Designing a minibinder against glyoxal reductase

The target is glyoxal reductase from Bacillota.

Target sequence: MVRAIGVSNFQPDRLMDLIIHHEVVPAVNQIEIHPFYQQTESTEFMKKYNIQPESWGPFAEGRNNIFQNEVLVSIAKEYDKTVAQVILRWLIQRGIVTIPKTVHKERMIENISIFDFELSQEDMEKIATLDTKKSLFLSHNDPETVKWLGTLKFDA

Starting binder sequence: GPPPRRRTFTFNEDGVEITVIVVRRPRGRFDIVVADEDGQLLLAEVPRRRAEVVLRTNLRNRFGMSPDHIERVLEAVR

Backbone model:
Amino acid sequence: MVRAIGVSNFQPDRLMDLIIHHEVVPAVNQIEIHPFYQQTESTEFMKKYNIQPESWGPFAEGRNNIFQNEVLVSIAKEYDKTVAQVILRWLIQRGIVTIPKTVHKERMIENISIFDFELSQEDMEKIATLDTKKSLFLSHNDPETVKWLGTLKFDA
Amino acid sequence: GPPPRRRTFTFNEDGVEITVIVVRRPRGRFDIVVADEDGQLLLAEVPRRRAEVVLRTNLRNRFGMSPDHIERVLEAVR
């Protein structure tokens, strides 16, 4: 039986501490990723070490007028999609697992209608301009934001 | 070559319906959707090894799937 560890809100330095000093490579790291906090450096680091980034809060819980954002709306119109679909497509094109929170089947169907289009490199670059590089939900350096998702067990 | 394969699974785990869709894409890539009444997990165009990691880490711990059902899903990415 192979054990895997999931973590949340680990930055690259803390991931390296696990890898080097504890000989543990987390299978997943669940972090805040959305158009206003894109975590490019962290996700590139995770891919290098075969750690799967998973996005929580992909829609920023509606903050900063995200669904009316001029760049996102313009791209959504180009593809005849919603802003939500553009955001989800953007995440999965980056190789990021996205976990949209929804309780309505209508939204669930909408969320899975993202495999029939692809954002161009120009679109991806436009979305990159939205990155503030600052978390909307977590105080920086708050030690309580780093959490274990628990020990994951699976057969290899 | 043959067209991309799409596998759709529907499981009932303790009264909760879980849908898993695995689409085999060209060049050994996969699209993955997992959904139940509480949420979704979405990933696109990932290589087999990463698809397997995502499925192994999430199906049991996030969706509560039994080992037998997980193994059936994993066969679709192999």

Every structure and binding outcome here is a computed prediction, and nothing has been measured.

Q: Would p.Gln40Asn, in the binder's fourth strand, strengthen the starting design's grip on the target?

A: No, predicted binding stays roughly where it was, and the start remains the incumbent, the best design so far. The edit shortens the side chain but keeps its amide. Neither version can be placed reliably on the target, so there are no contacts to compare.

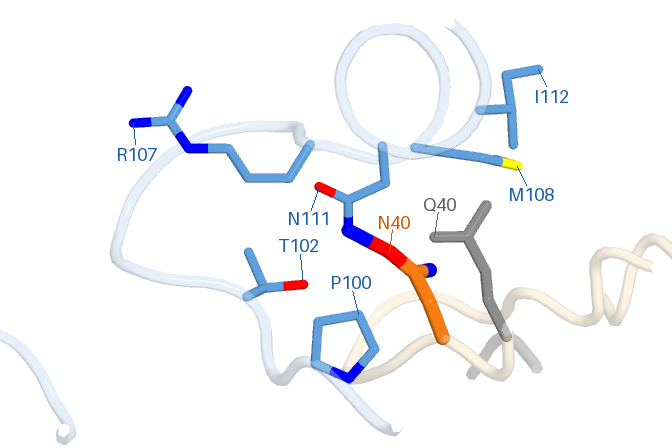
The p.Gln40Asn edit near target Pro100, Met108 and Asn111, with the old side chain gray, the new one orange and target residues blue. These views use one predicted model apiece and draw its polar contacts as dashes; the description keeps to bonds found in a majority of the models.

Q: How does binding fare with p.Leu42Lys, further along that strand?

A: Predicted binding is impaired, and the edit is dropped. Trading a hydrophobic side chain for a charged one may remove useful packing, but the docking is too uncertain to tell.

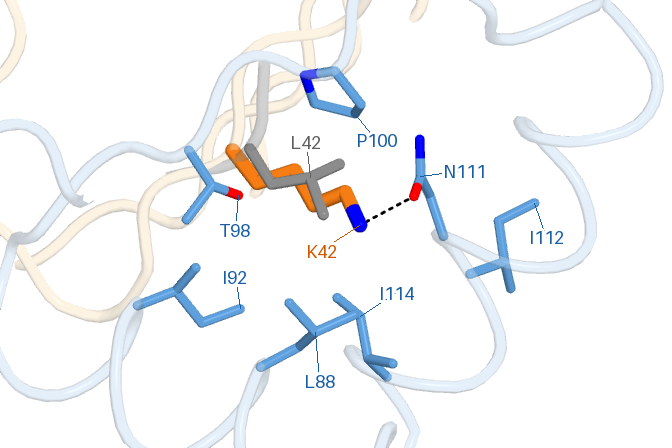
The p.Leu42Lys edit with target Leu88, Ile92, Thr98 and Ile112.

Q: Is the p.Leu41Phe variant, also altered in the fourth strand, a poorer binder than the incumbent?

A: Yes, it is predicted to be poorer, so leucine stays. Phenylalanine is also hydrophobic, but bulkier and more rigid. Without a trustworthy pose, contacts cannot explain the loss.

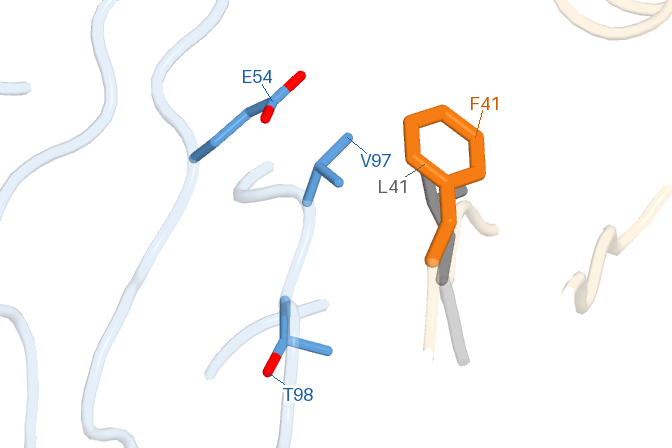
The p.Leu41Phe edit with target Glu54, Val97 and Thr98.

Q: Would swapping the incumbent for the p.Arg56Ile variant, altered in the binder's first helix, improve our hit?

A: Yes, it is a predicted improvement and becomes the incumbent. The arginine version has no dependable placement, whereas binder Ile56 rests against target Leu152 and Phe154. A branched hydrocarbon probably suits these greasy neighbours better than a long, charged side chain.

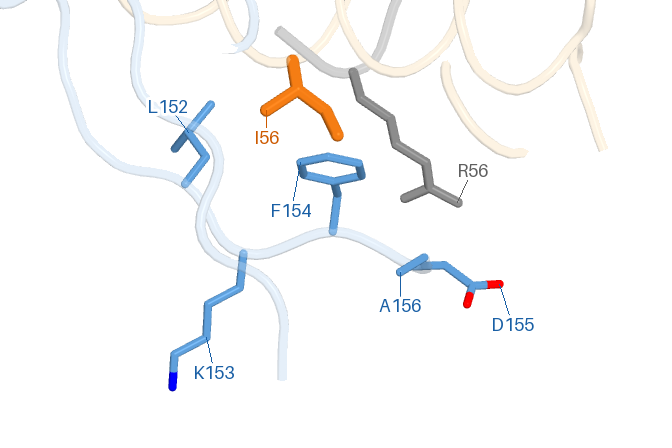
The p.Arg56Ile edit with target Leu152, Lys153 and Phe154.

Q: Would p.Val54Trp, in the same helix, strengthen the grip?

A: No, it greatly weakens the predicted grip and is discarded. Binder Val54 nestles against target Gln52 and Val97, while the tryptophan variant no longer docks convincingly. The large indole ring probably cannot fit in valine's space.

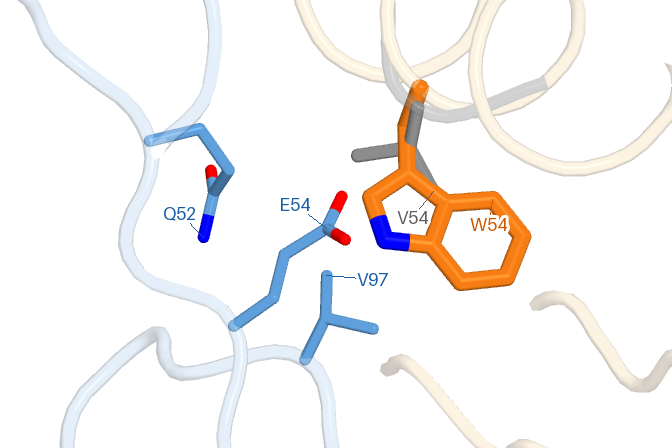
The p.Val54Trp variant laid onto the earlier design's pose, with target Gln52, Glu54 and Val97.

Q: What is the binding outcome of p.Thr57Val, also in the first helix?

A: Predicted binding improves, and the edit joins Ile56 in the incumbent. Binder Thr57 touches target Val28; valine keeps that contact and adds target Ala4 and Leu149. The two side chains have nearly the same shape, so the gain likely comes from replacing a hydroxyl with a methyl in nonpolar surroundings.

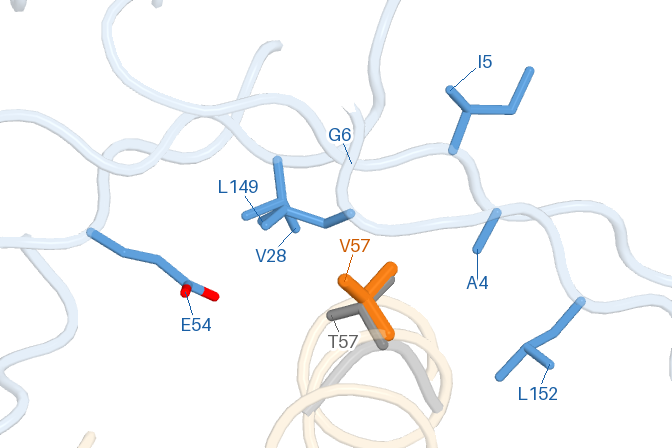
The p.Thr57Val edit with target Ala4, Val28 and Leu149.

Q: Does p.Arg62Phe, further along that helix, make a poorer binder than the incumbent?

A: Yes, a far poorer one in the prediction, so arginine stays. Binder Arg62 hydrogen-bonds to target Gln30 and lies against target Ile99. Phenylalanine touches both but cannot supply the hydrogen bond, which suggests that this site needs a polar tip as well as packing.

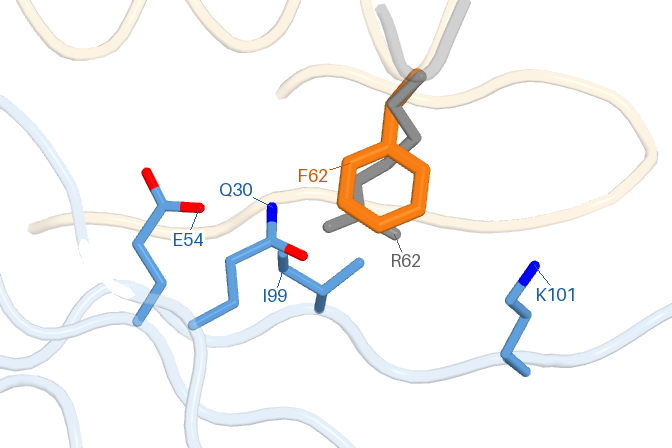
The p.Arg62Phe edit with target Gln30, Glu54, Ile99 and Lys101.

Q: Would adopting p.Asp36Thr, in the binder's third strand, improve our hit?

A: No, it is computed to be a lateral change, and the incumbent stands. Either side chain only grazes target Met108, which may be why the charge matters little. A backbone hydrogen bond between binder Asp38 and target Thr102 disappears at no evident cost.

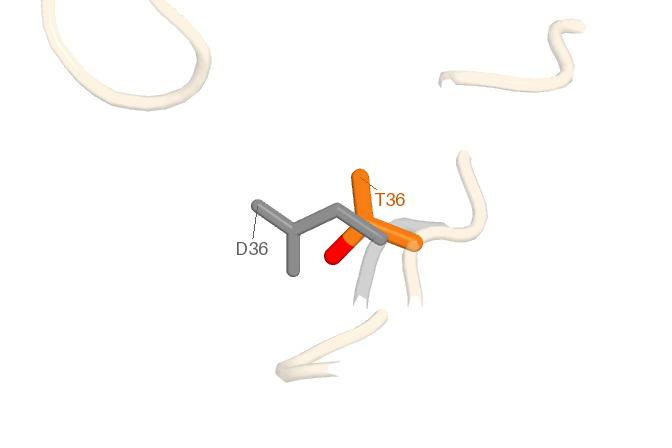
The p.Asp36Thr edit, with no target residue near enough to draw.

Q: Would p.Val54His, back in the first helix, tighten the binder's hold?

A: No, the modelled hold is much weaker, and valine is kept. Its fit against target Gln52 and Val97 gives way to a complex with no reliable arrangement. Histidine is smaller than tryptophan, but its polar ring may still be too large here.

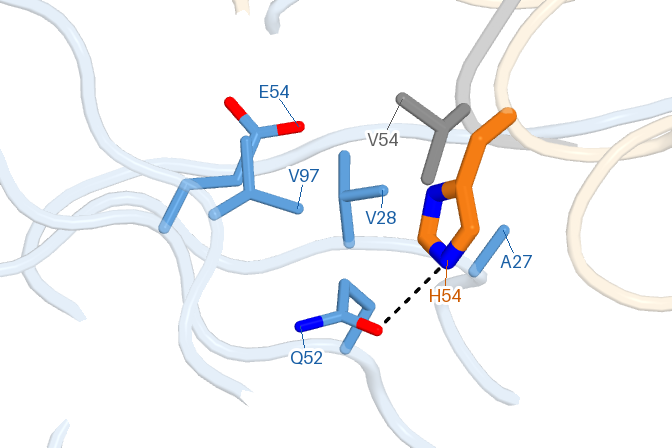
The p.Val54His edit with target Gln52, Glu54 and Val97.

Q: How does binding respond to p.Val54Phe at that same position?

A: Predicted binding is severely impaired, and the edit is rejected. Again the docking becomes uncertain once valine no longer meets target Gln52 and Val97. Since phenylalanine is nonpolar, size or shape explains all three ring substitutions more plausibly than polarity does.

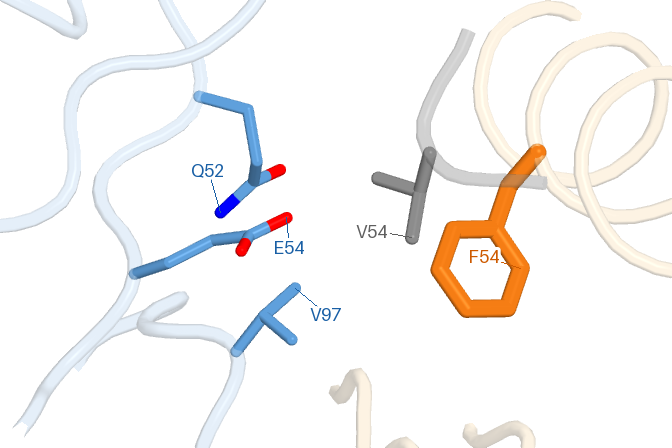
The p.Val54Phe edit with target Gln52, Glu54 and Val97.

Q: Is the p.Ala44Gln variant, altered in the fourth strand, a poorer binder than the incumbent?

A: Yes, it is expected to be poorer, so alanine stays. Glutamine keeps alanine's contacts with target Ile92 and Phe115 and adds a hydrogen bond to target Arg89. However, binder Asp31 leaves target Phe115, and binder Val57 trades target Ala4 for Gly6. The longer side chain may nudge the binder enough to outweigh its new bond.

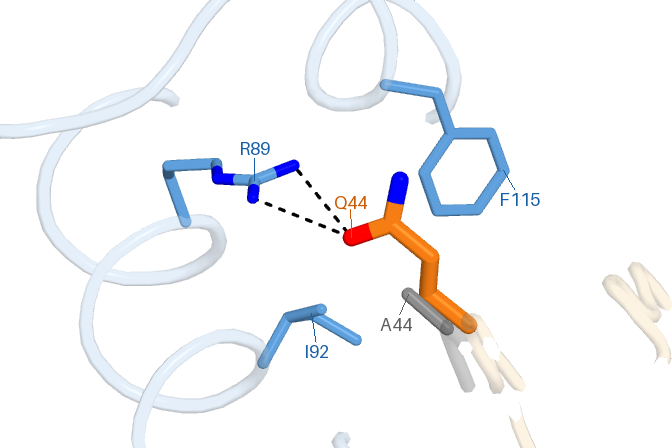
The p.Ala44Gln edit with target Arg89, Ile92 and Phe115.

Q: Would p.Gln40Asn improve our hit now that the incumbent carries Ile56 and Val57?

A: Yes, it is a large predicted improvement and gives a new incumbent. Binder Gln40 pairs its backbone with target Pro100, leans on Pro100 and Met108, and hydrogen-bonds to target Asn111 and the Met108 backbone. Asn40 instead lies against target Lys101.

Binder Leu41 leaves target Val97 and takes over the pairing and packing with Pro100. The backbone bond to target Thr102 passes from binder Asp38 to Gly39, and binder Leu42 loses its backbone bond to target Thr98. The strand appears to slide by one residue, plausibly putting leucine in a spot better suited to it than to an amide. The same edit is neutral in the first step, so its value seems to depend on the helix edits already in place.

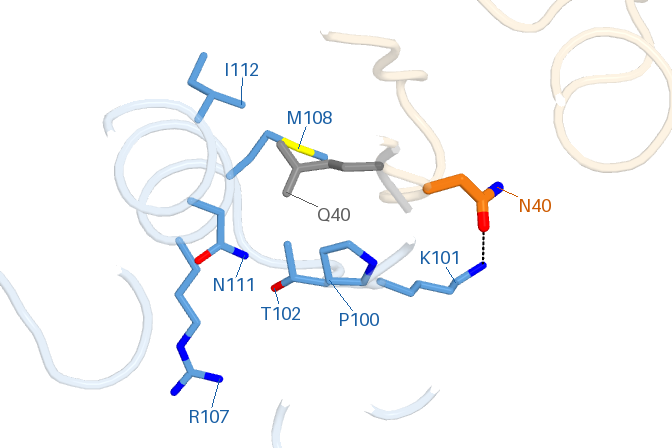
The p.Gln40Asn edit with target Pro100, Lys101, Thr102, Met108 and Asn111.

Q: Would p.Asp38Tyr, in the loop before that strand, strengthen the grip?

A: No, the predicted grip weakens sharply, and aspartate stays. Binder Asp38 only brushes target Lys101, Thr102 and Val103, whereas Tyr38 takes the Thr102 backbone bond from binder Gly39. Binder Asn40 displaces Leu41 at target Pro100 and bonds to target Asn111. The strand seems to slip back to its earlier alignment, which would account for the loss.

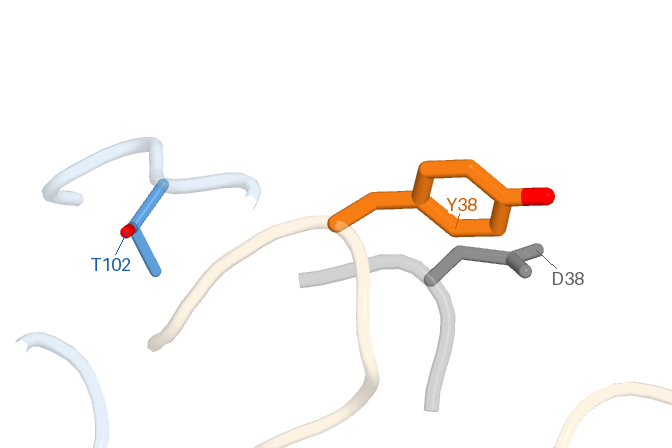
The p.Asp38Tyr edit with target Thr102.

Q: What does p.Leu74Gly, in the binder's second helix, do to binding?

A: Predicted binding is essentially unchanged, and the edit is not kept. Neither residue makes lasting contact with the target, which may explain the tolerance. Binder Arg50 stops packing against target Gln52, with little apparent effect.

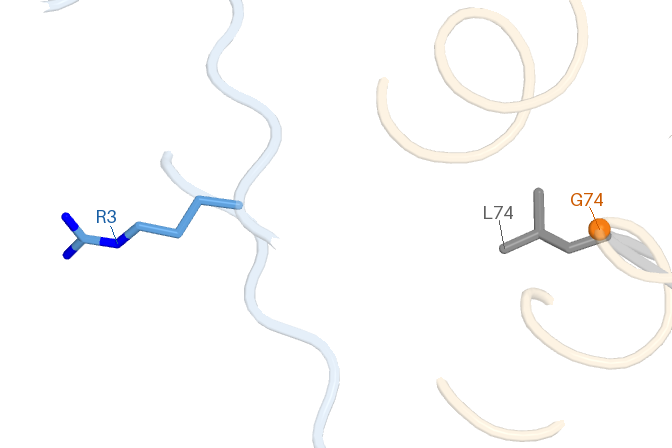
The p.Leu74Gly edit with target Arg3.

Q: Does p.Ile70Phe, in the same helix, make a poorer binder than the incumbent?

A: No, it is modelled as an equivalent binder, and the incumbent stands. Neither hydrophobic side chain engages the target consistently. Binder Asn61 loses touch with target Leu149, without a clear penalty.

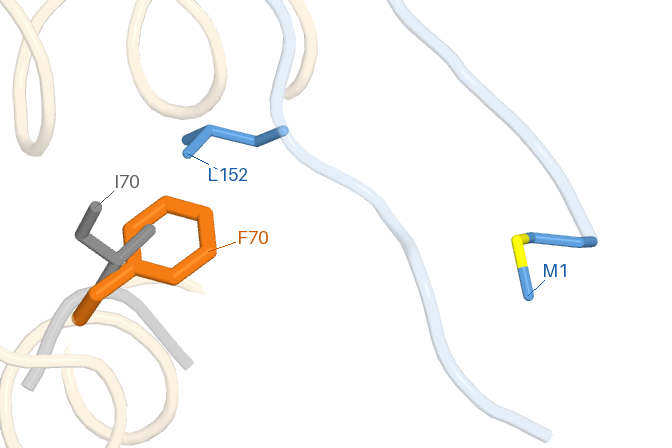
The p.Ile70Phe edit with target Met1 and Leu152.

Q: Would swapping the incumbent for the p.Glu71Arg variant, a charge reversal in that helix, improve our hit?

A: No, the prediction is a lateral change, so glutamate stays. Binder Glu71 has no persistent target partner, while Arg71 reaches target Phe154, and binder Ile56 picks up target Val2. These additions may be too peripheral to matter.

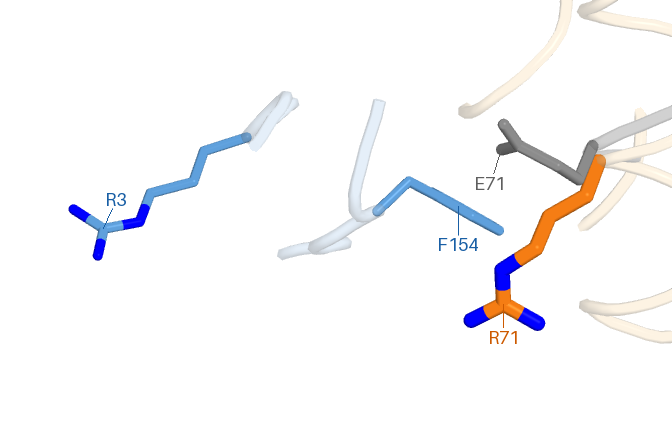
The p.Glu71Arg edit with target Arg3 and Phe154.

The best design overall is p.Gln40Asn + p.Arg56Ile + p.Thr57Val. It has a confidently modelled interface and is predicted to bind far better than the start.

Final binder sequence: GPPPRRRTFTFNEDGVEITVIVVRRPRGRFDIVVADEDGNLLLAEVPRRRAEVVLIVNLRNRFGMSPDHIERVLEAVR

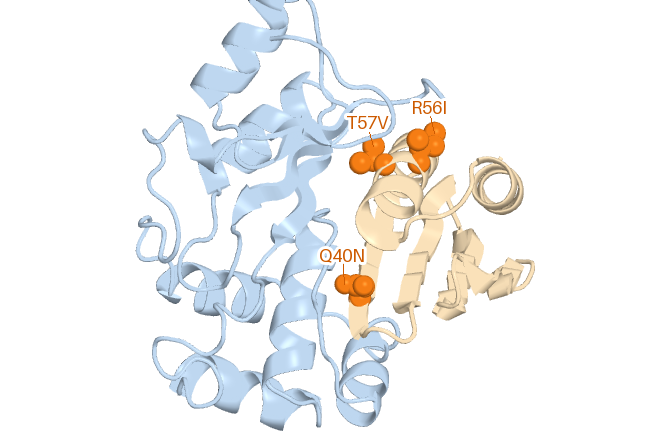
The whole final complex, with the target pale blue, the binder pale orange and side chains that differ from the start as orange spheres.

The predictions favor a binder whose fourth strand pairs with the target backbone, binder Gly39, Leu41 and Leu43 meeting target Thr102, Pro100 and Thr98 respectively. Both leucines face a hydrophobic surface around target Ile112, and binder Glu45 forms a salt bridge with target Arg89, though no step tests positions 43 or 45. Binder Asn40 and Asp38 appear to support this alignment, and small alanine is preferred to glutamine at 44.

In the binder's first helix, they favor compact valine at 54 against target Gln52 and Val97, nonpolar valine at 57 against target Val28, and a hydrogen-bonding arginine at 62, which ends up reaching the backbone of target Ile99 and Pro100. Isoleucine is preferred to arginine at 56, although it is not among the final interface contacts. The predictions argue against rings at binder positions 54 and 62, tyrosine at 38 and, on evidence from the unreliably docked start alone, phenylalanine at 41 or lysine at 42. The edits at 36 and in the second helix make little difference.